# Side-chain swaps in a minibinder against an Hpt domain-containing protein

The target is an Hpt domain-containing protein from Phyllobacteriaceae.

Target sequence: MTQMNDSRTDLIDGRHLDRQTMGDPRLAAELLGMFVVQLDAALRELADAGPQRRIAIAHALKGTARSLGIPAVADCAVALESPLADRTIVDRLSRITALLREEVGRRESHPG

Starting binder sequence: MTEKEKEEEAERLTKEGNELFAQYKKAPSEEISEKMKEVIKKLEPLDEYYHDYMKFILNNKDL

All structures here are computed rather than measured, so read every effect on binding as a prediction.

1. Is Thr14Ile a gain, a loss or a wash against the incumbent, the best design so far? A large predicted loss. In the starting binder, Thr14 on helix 1 rests against Met22, in a target loop. Isoleucine only grazes the target's Gln20 and Ser67, and the binder shifts, losing its Lys25 contact with the target's Glu30. The bulkier, wholly nonpolar side chain may not fit the original arrangement.

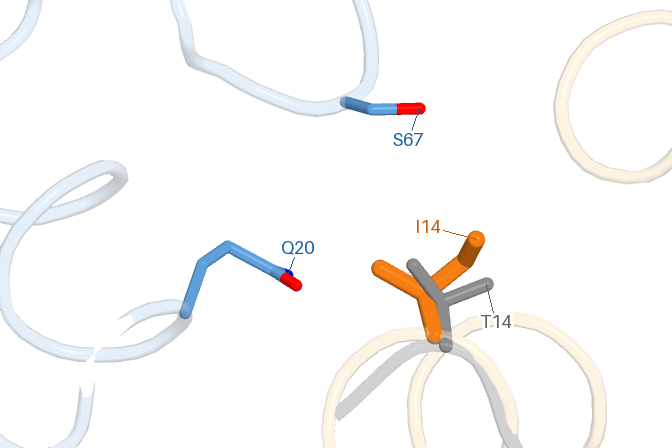
Thr14Ile near the target's Gln20 and Ser67, with the old binder laid onto the new pose (old side chain gray, new one orange, target residues blue). These views use one predicted model apiece and draw its polar contacts as dashes; some don't hold up in repeat predictions, and the text doesn't count them.

2. Does Phe56Thr help or harm binding? It harms it, by prediction. Phe56, on binder helix 3, lies against the target's Leu31, Met34, Phe35, Gln38, Thr64 and Leu68, a largely hydrophobic patch. Threonine makes no lasting contact, and the binder moves. A small polar side chain probably cannot cover the surface that the ring does.

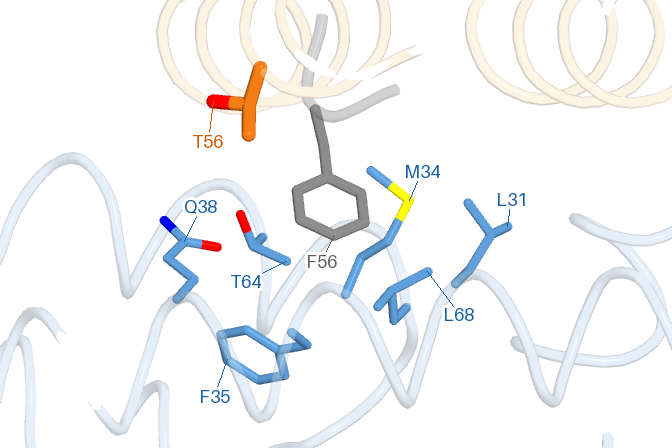
Phe56Thr with the target's Leu31, Met34, Phe35, Gln38, Thr64 and Leu68.

3. Which bin does Tyr50Leu belong in: stronger binder, weaker binder or no change? Much weaker, as modelled. Tyr50 on helix 3 sits against the target's Arg19, Gln20 and Met22, whereas leucine just brushes Gln20 and Ser67. The binder's Glu11 and Thr14 also let go of the target's Met22. In this pose, the long aromatic side chain seems to help hold that region.

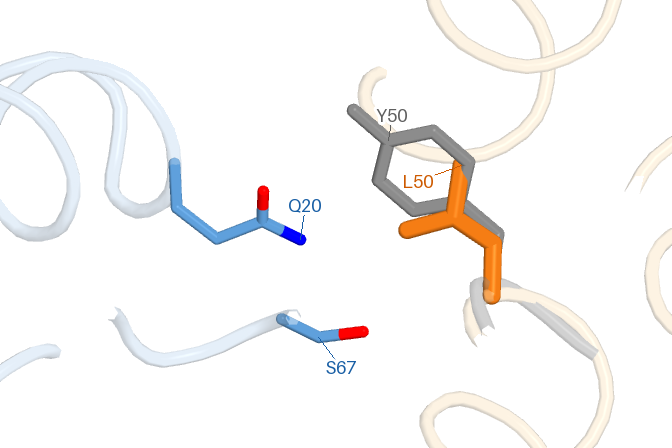
Tyr50Leu near the target's Gln20 and Ser67, with the old binder laid onto the new pose.

4. Is binding diminished in the Ile57Phe mutant? Yes, it is predicted to fall sharply. Ile57 on helix 3 meets the target's Leu31, a natural pairing of aliphatic side chains. With phenylalanine, no reliable bound structure emerges. The rigid ring may be the wrong shape, but there are no dependable contacts to confirm that.

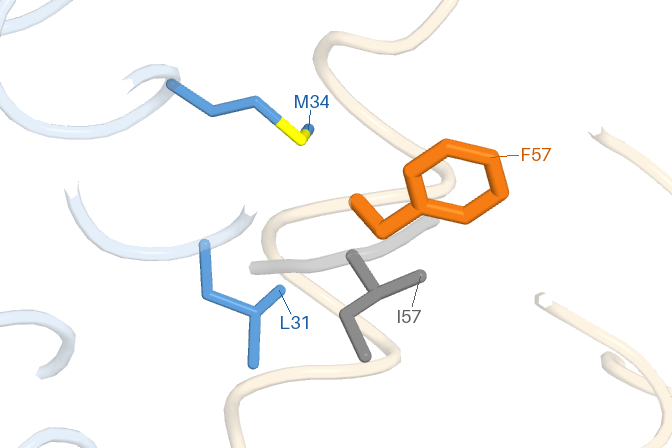
Ile57Phe with the target's Leu31 and Met34.

5. How is the outcome of Lys25Asp best described? Impaired binding, in the prediction. Lys25 on helix 1 lies against the target's Glu30 and forms a salt bridge with it. Aspartate puts a negative charge beside that negative side chain, and the binder shifts. Trading attraction for repulsion is the likely cost.

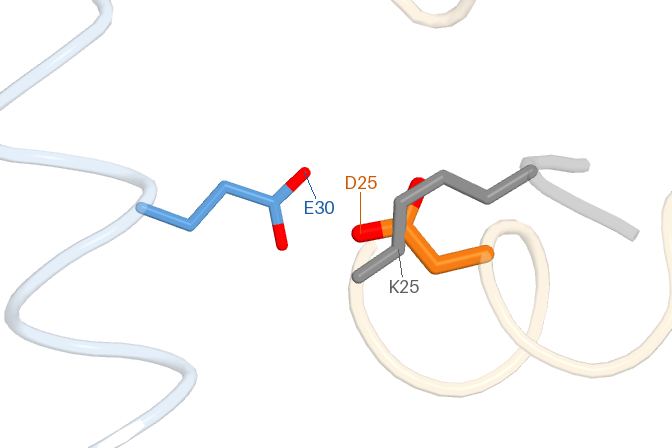
Lys25Asp with the target's Glu30.

6. Compared with the incumbent, does Phe21Ile improve binding? No, predicted binding declines steeply. Phe21 on helix 1 spans the target's Leu27, Glu30 and Met34, along one helix face. The isoleucine mutant cannot be placed on the target with confidence. Both residues are hydrophobic, so the ring's reach and flat surface probably matter.

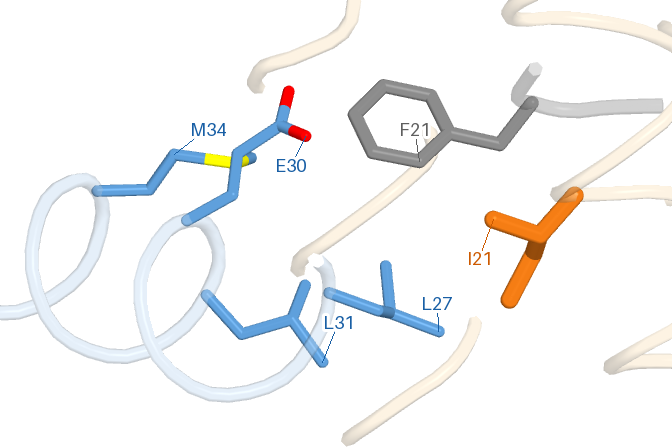
Phe21Ile with the target's Leu27, Glu30, Leu31 and Met34.

7. As a quick check, is Glu11Asn a gain, a loss or a wash? A heavy computed loss. Glu11 on helix 1 leans on the target's Met22. The shorter, neutral asparagine hardly reaches Met22 or the target's Arg19, and the binder's Tyr50 also leaves Met22. Glutamate's length, or its charge near that arginine, may be what is missed.

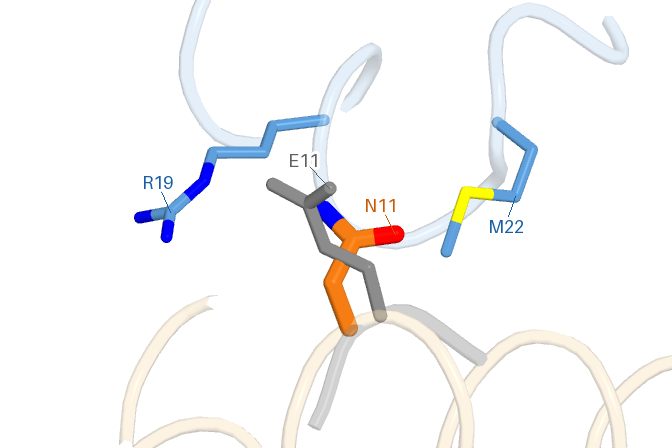
Glu11Asn with the target's Arg19 and Met22.

8. Put plainly, does Phe56Pro help or harm? It is expected to do great harm. The binder gives up the ring that covers the target's patch around Leu31, Met34 and Phe35, and no trustworthy pose is found. Proline also lacks the backbone NH needed for helical hydrogen bonding, so it may distort helix 3 as well.

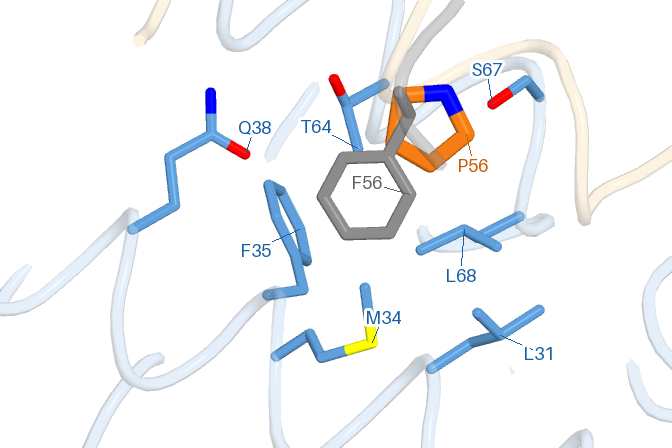
Phe56Pro laid onto the earlier design's pose, with the target's Leu31, Met34, Phe35, Gln38, Thr64, Ser67 and Leu68.

9. Does Tyr50Ile make a stronger binder, a weaker one or no difference? A weaker one, by prediction. Isoleucine gives up tyrosine's contacts with the target's Arg19, Gln20 and Met22 and only skims Ser67. The binder shifts, and its Lys15 takes up Arg19 and Gln20. As with leucine, a shorter aliphatic side chain apparently cannot do tyrosine's job in the starting design.

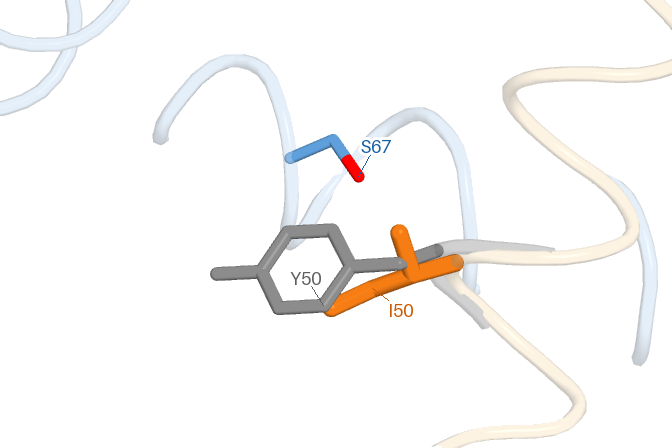
Tyr50Ile near the target's Ser67, with the old binder laid onto the new pose.

10. Does Tyr49Asp diminish binding? No, predicted binding is enhanced. Tyr49 on helix 3 touches the target's His16 and Arg66, with a backbone hydrogen bond to Gln20. Aspartate instead nestles against the target's Lys62 and Gly63 and forms a salt bridge with Arg66, so a short acid appears to suit this basic patch. Elsewhere, the binder's Asn18 gains a hydrogen bond to the target's Gln20 backbone, and its Lys15 meets the target's Met22 as Glu11 and Tyr50 leave it. This mutant becomes the incumbent.

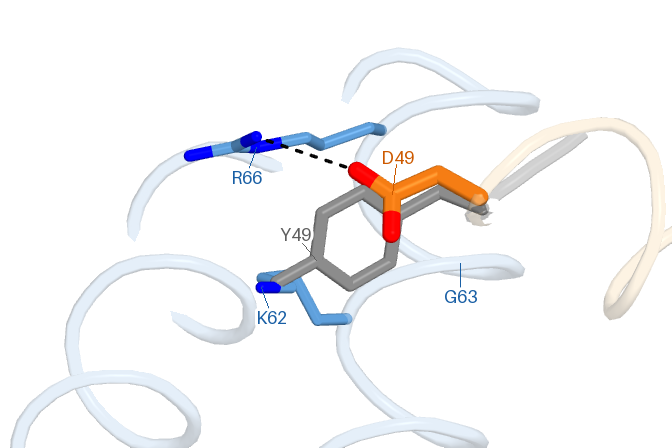
Tyr49Asp with the target's Lys62, Gly63 and Arg66, the old binder laid onto the new pose.

11. What is the binding outcome of Asn18Leu? Binding is modelled as impaired. In the new incumbent, Asn18 on helix 1 hydrogen-bonds to both the backbone and the side chain of the target's Gln20. Leucine is similar in size but has no polar group, and it makes only glancing contact with the target's Gln20, Met22, Leu27 and Leu31. The lost hydrogen bonds probably account for the drop.

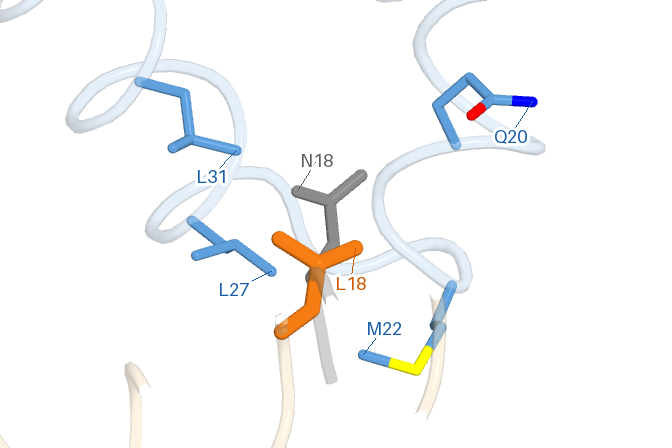
Asn18Leu with the target's Gln20, Met22, Leu27 and Leu31.

12. Does Asp49Glu bind better than the incumbent? No, it is predicted to bind far worse. Glutamate keeps the salt bridge to the target's Arg66 and the contact with Gly63, while its packing moves from Lys62 to Arg66. These modest changes do not explain so large a fall. The extra methylene may spoil a close fit, and charge alone appears not to be enough.

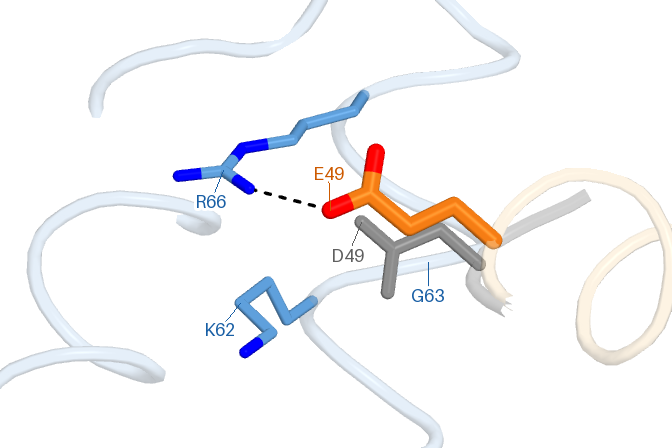
Asp49Glu with the target's Lys62, Gly63 and Arg66.

13. Gain, loss or wash for Asn18Tyr? A large loss in predicted binding. Tyrosine lies against the target's Gln20 and Leu31 and hydrogen-bonds to Ser67, but it forfeits asparagine's hydrogen bonds to Gln20. Taken with the leucine mutant, this suggests that the site needs a compact amide, and that new contacts do not make up for losing it.

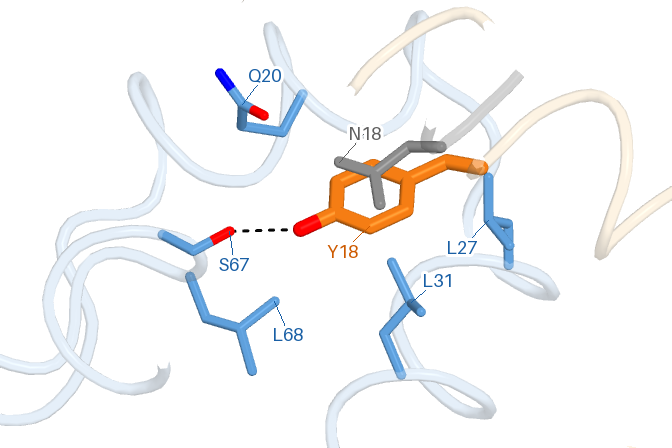
Asn18Tyr with the target's Gln20, Leu27, Leu31, Ser67 and Leu68.

14. Does Tyr50Leu help or harm, now that the binder carries Asp49? Neither, really, as computed. In this incumbent, Tyr50 rests only on the target's Ser67. Leucine lightly touches the target's Gln20 and Ser67, and the binder's Asp49 adds a backbone hydrogen bond to Ser67. The swap was probably costly earlier because tyrosine then had more to lose. The incumbent keeps Tyr50.

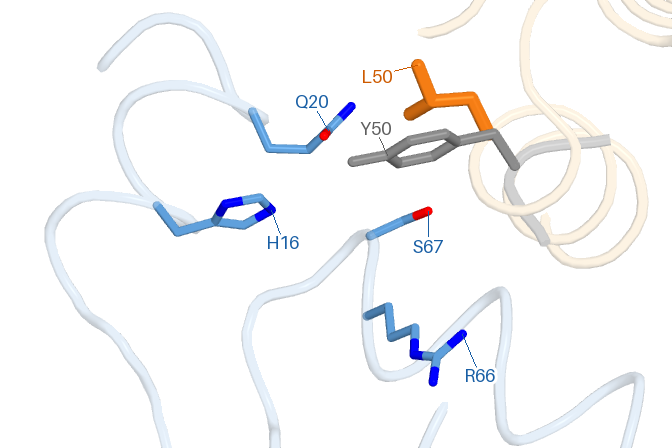
Tyr50Leu with the target's His16, Gln20, Arg66 and Ser67.

15. Where does Glu19Gln fall: stronger, weaker or no change? Essentially no predicted change. Glu19 on binder helix 1 lies against the target's Met22, and glutamine, nearly the same shape, does likewise. That contact seems not to need a charge. A new salt bridge from the binder's Glu11 to the target's Arg19 brings no clear net benefit, and Glu19 stays.

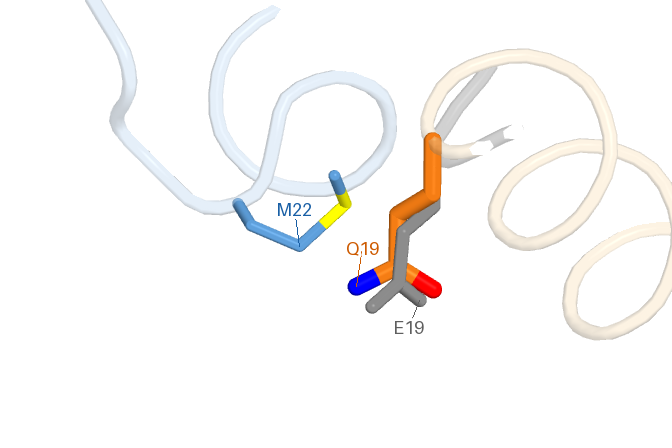
Glu19Gln with the target's Met22.

16. Is binding diminished by Asp52Asn? No, it is enhanced in the prediction. Position 52 on helix 3 only grazes the target's His59, before and after, so the contacts offer no explanation. One possibility is that removing a charge eases repulsion from the binder's own nearby Glu48 and Asp49. This mutant, carrying Asp49 and Asn52, becomes the incumbent.

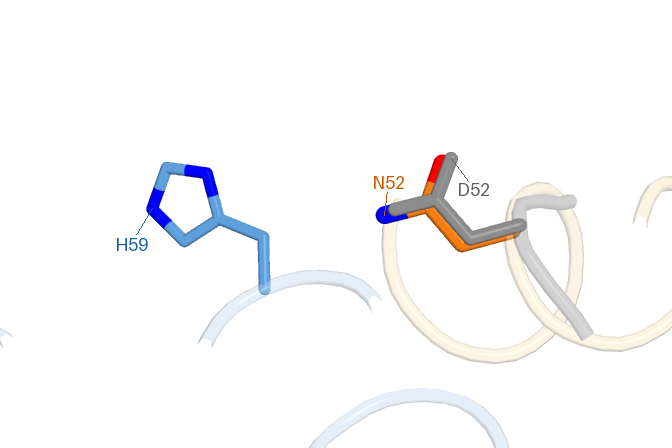
Asp52Asn with the target's His59.

17. How does binding fare with Phe56Ser? It is predicted to be severely impaired. Phe56 now sits against the target's Met34 and Gln38, and with serine no convincing complex is obtained. Threonine, proline and serine are all much smaller than phenylalanine, which points to a need for a large hydrophobic side chain here.

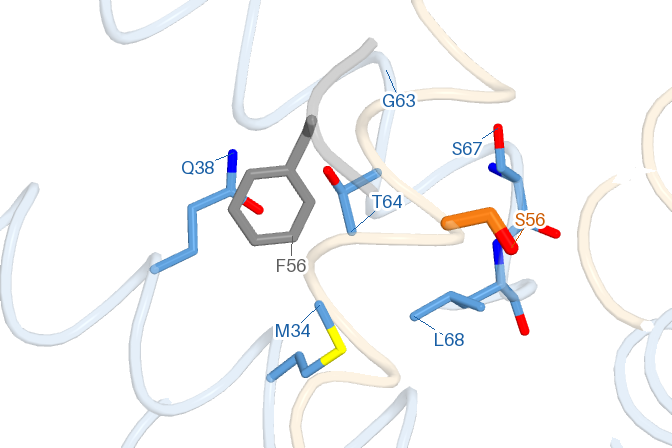
Phe56Ser laid onto the earlier design's pose, with the target's Met34, Gln38, Gly63, Thr64, Ser67 and Leu68.

18. Set beside the incumbent, does Ile57Met improve binding? No, modelled binding declines. Ile57 contacts the target's Met34, whereas methionine meets Leu31. On binder helix 1, Glu11 and Lys15 lose their backbone hydrogen bonds to the target's Gln20, and Thr14 loses its contact there. Like phenylalanine, methionine reaches farther than isoleucine and may disturb how the helices sit. Ile57 stays.

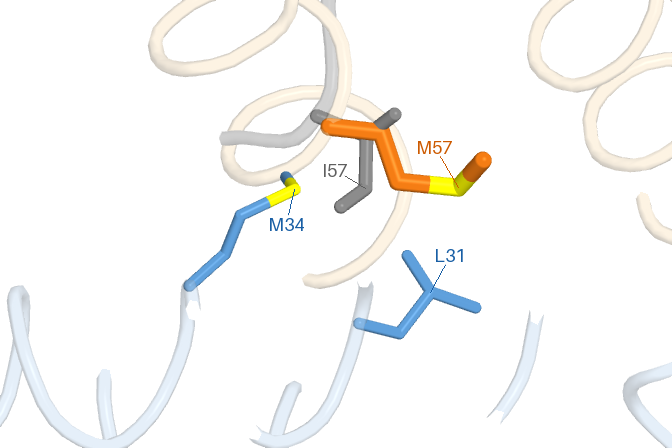
Ile57Met with the target's Leu31 and Met34.

The best design overall carries Tyr49Asp and Asp52Asn. It is predicted to bind far better than the starting binder, and its interface is modelled with confidence.

Final binder sequence: MTEKEKEEEAERLTKEGNELFAQYKKAPSEEISEKMKEVIKKLEPLDEDYHNYMKFILNNKDL

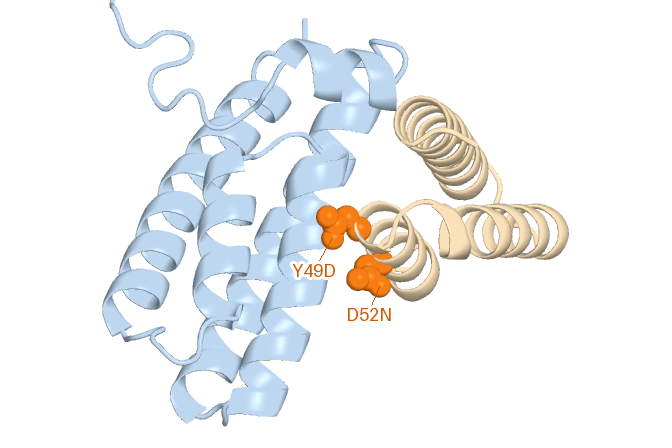
The whole final complex, with the target pale blue, the binder pale orange and the side chains that differ from the start as orange spheres.

What does this target want from a binder? The predictions favor hydrophobic cover for the target's Leu27, Leu31 and Met34, supplied by aromatic rings at binder positions 21 and 56 and a compact, branched isoleucine at 57. The binder's Tyr53 rests on the target's Thr64, Ser67 and Leu68, though it was never swapped.

Around that core, the predictions favor precise polar partners. The binder's Asn18 hydrogen-bonds to the target's Gln20, supported by Glu11, Thr14 and Lys15. Its Lys25 pairs with the target's Glu30, and its short Asp49 joins Asp47 in pairing with the target's Arg66. Neutral asparagine is preferred to aspartate at binder position 52, for uncertain reasons. Once Asp49 is present, the binder tolerates glutamine at 19 or leucine at 50.

The predictions argue against shrinking the binder's rings at 21 and 56, putting longer side chains at 49 or 57, replacing the amide at 18 with leucine or tyrosine, using asparagine at 11 or isoleucine at 14, and facing the target's Glu30 with another acid.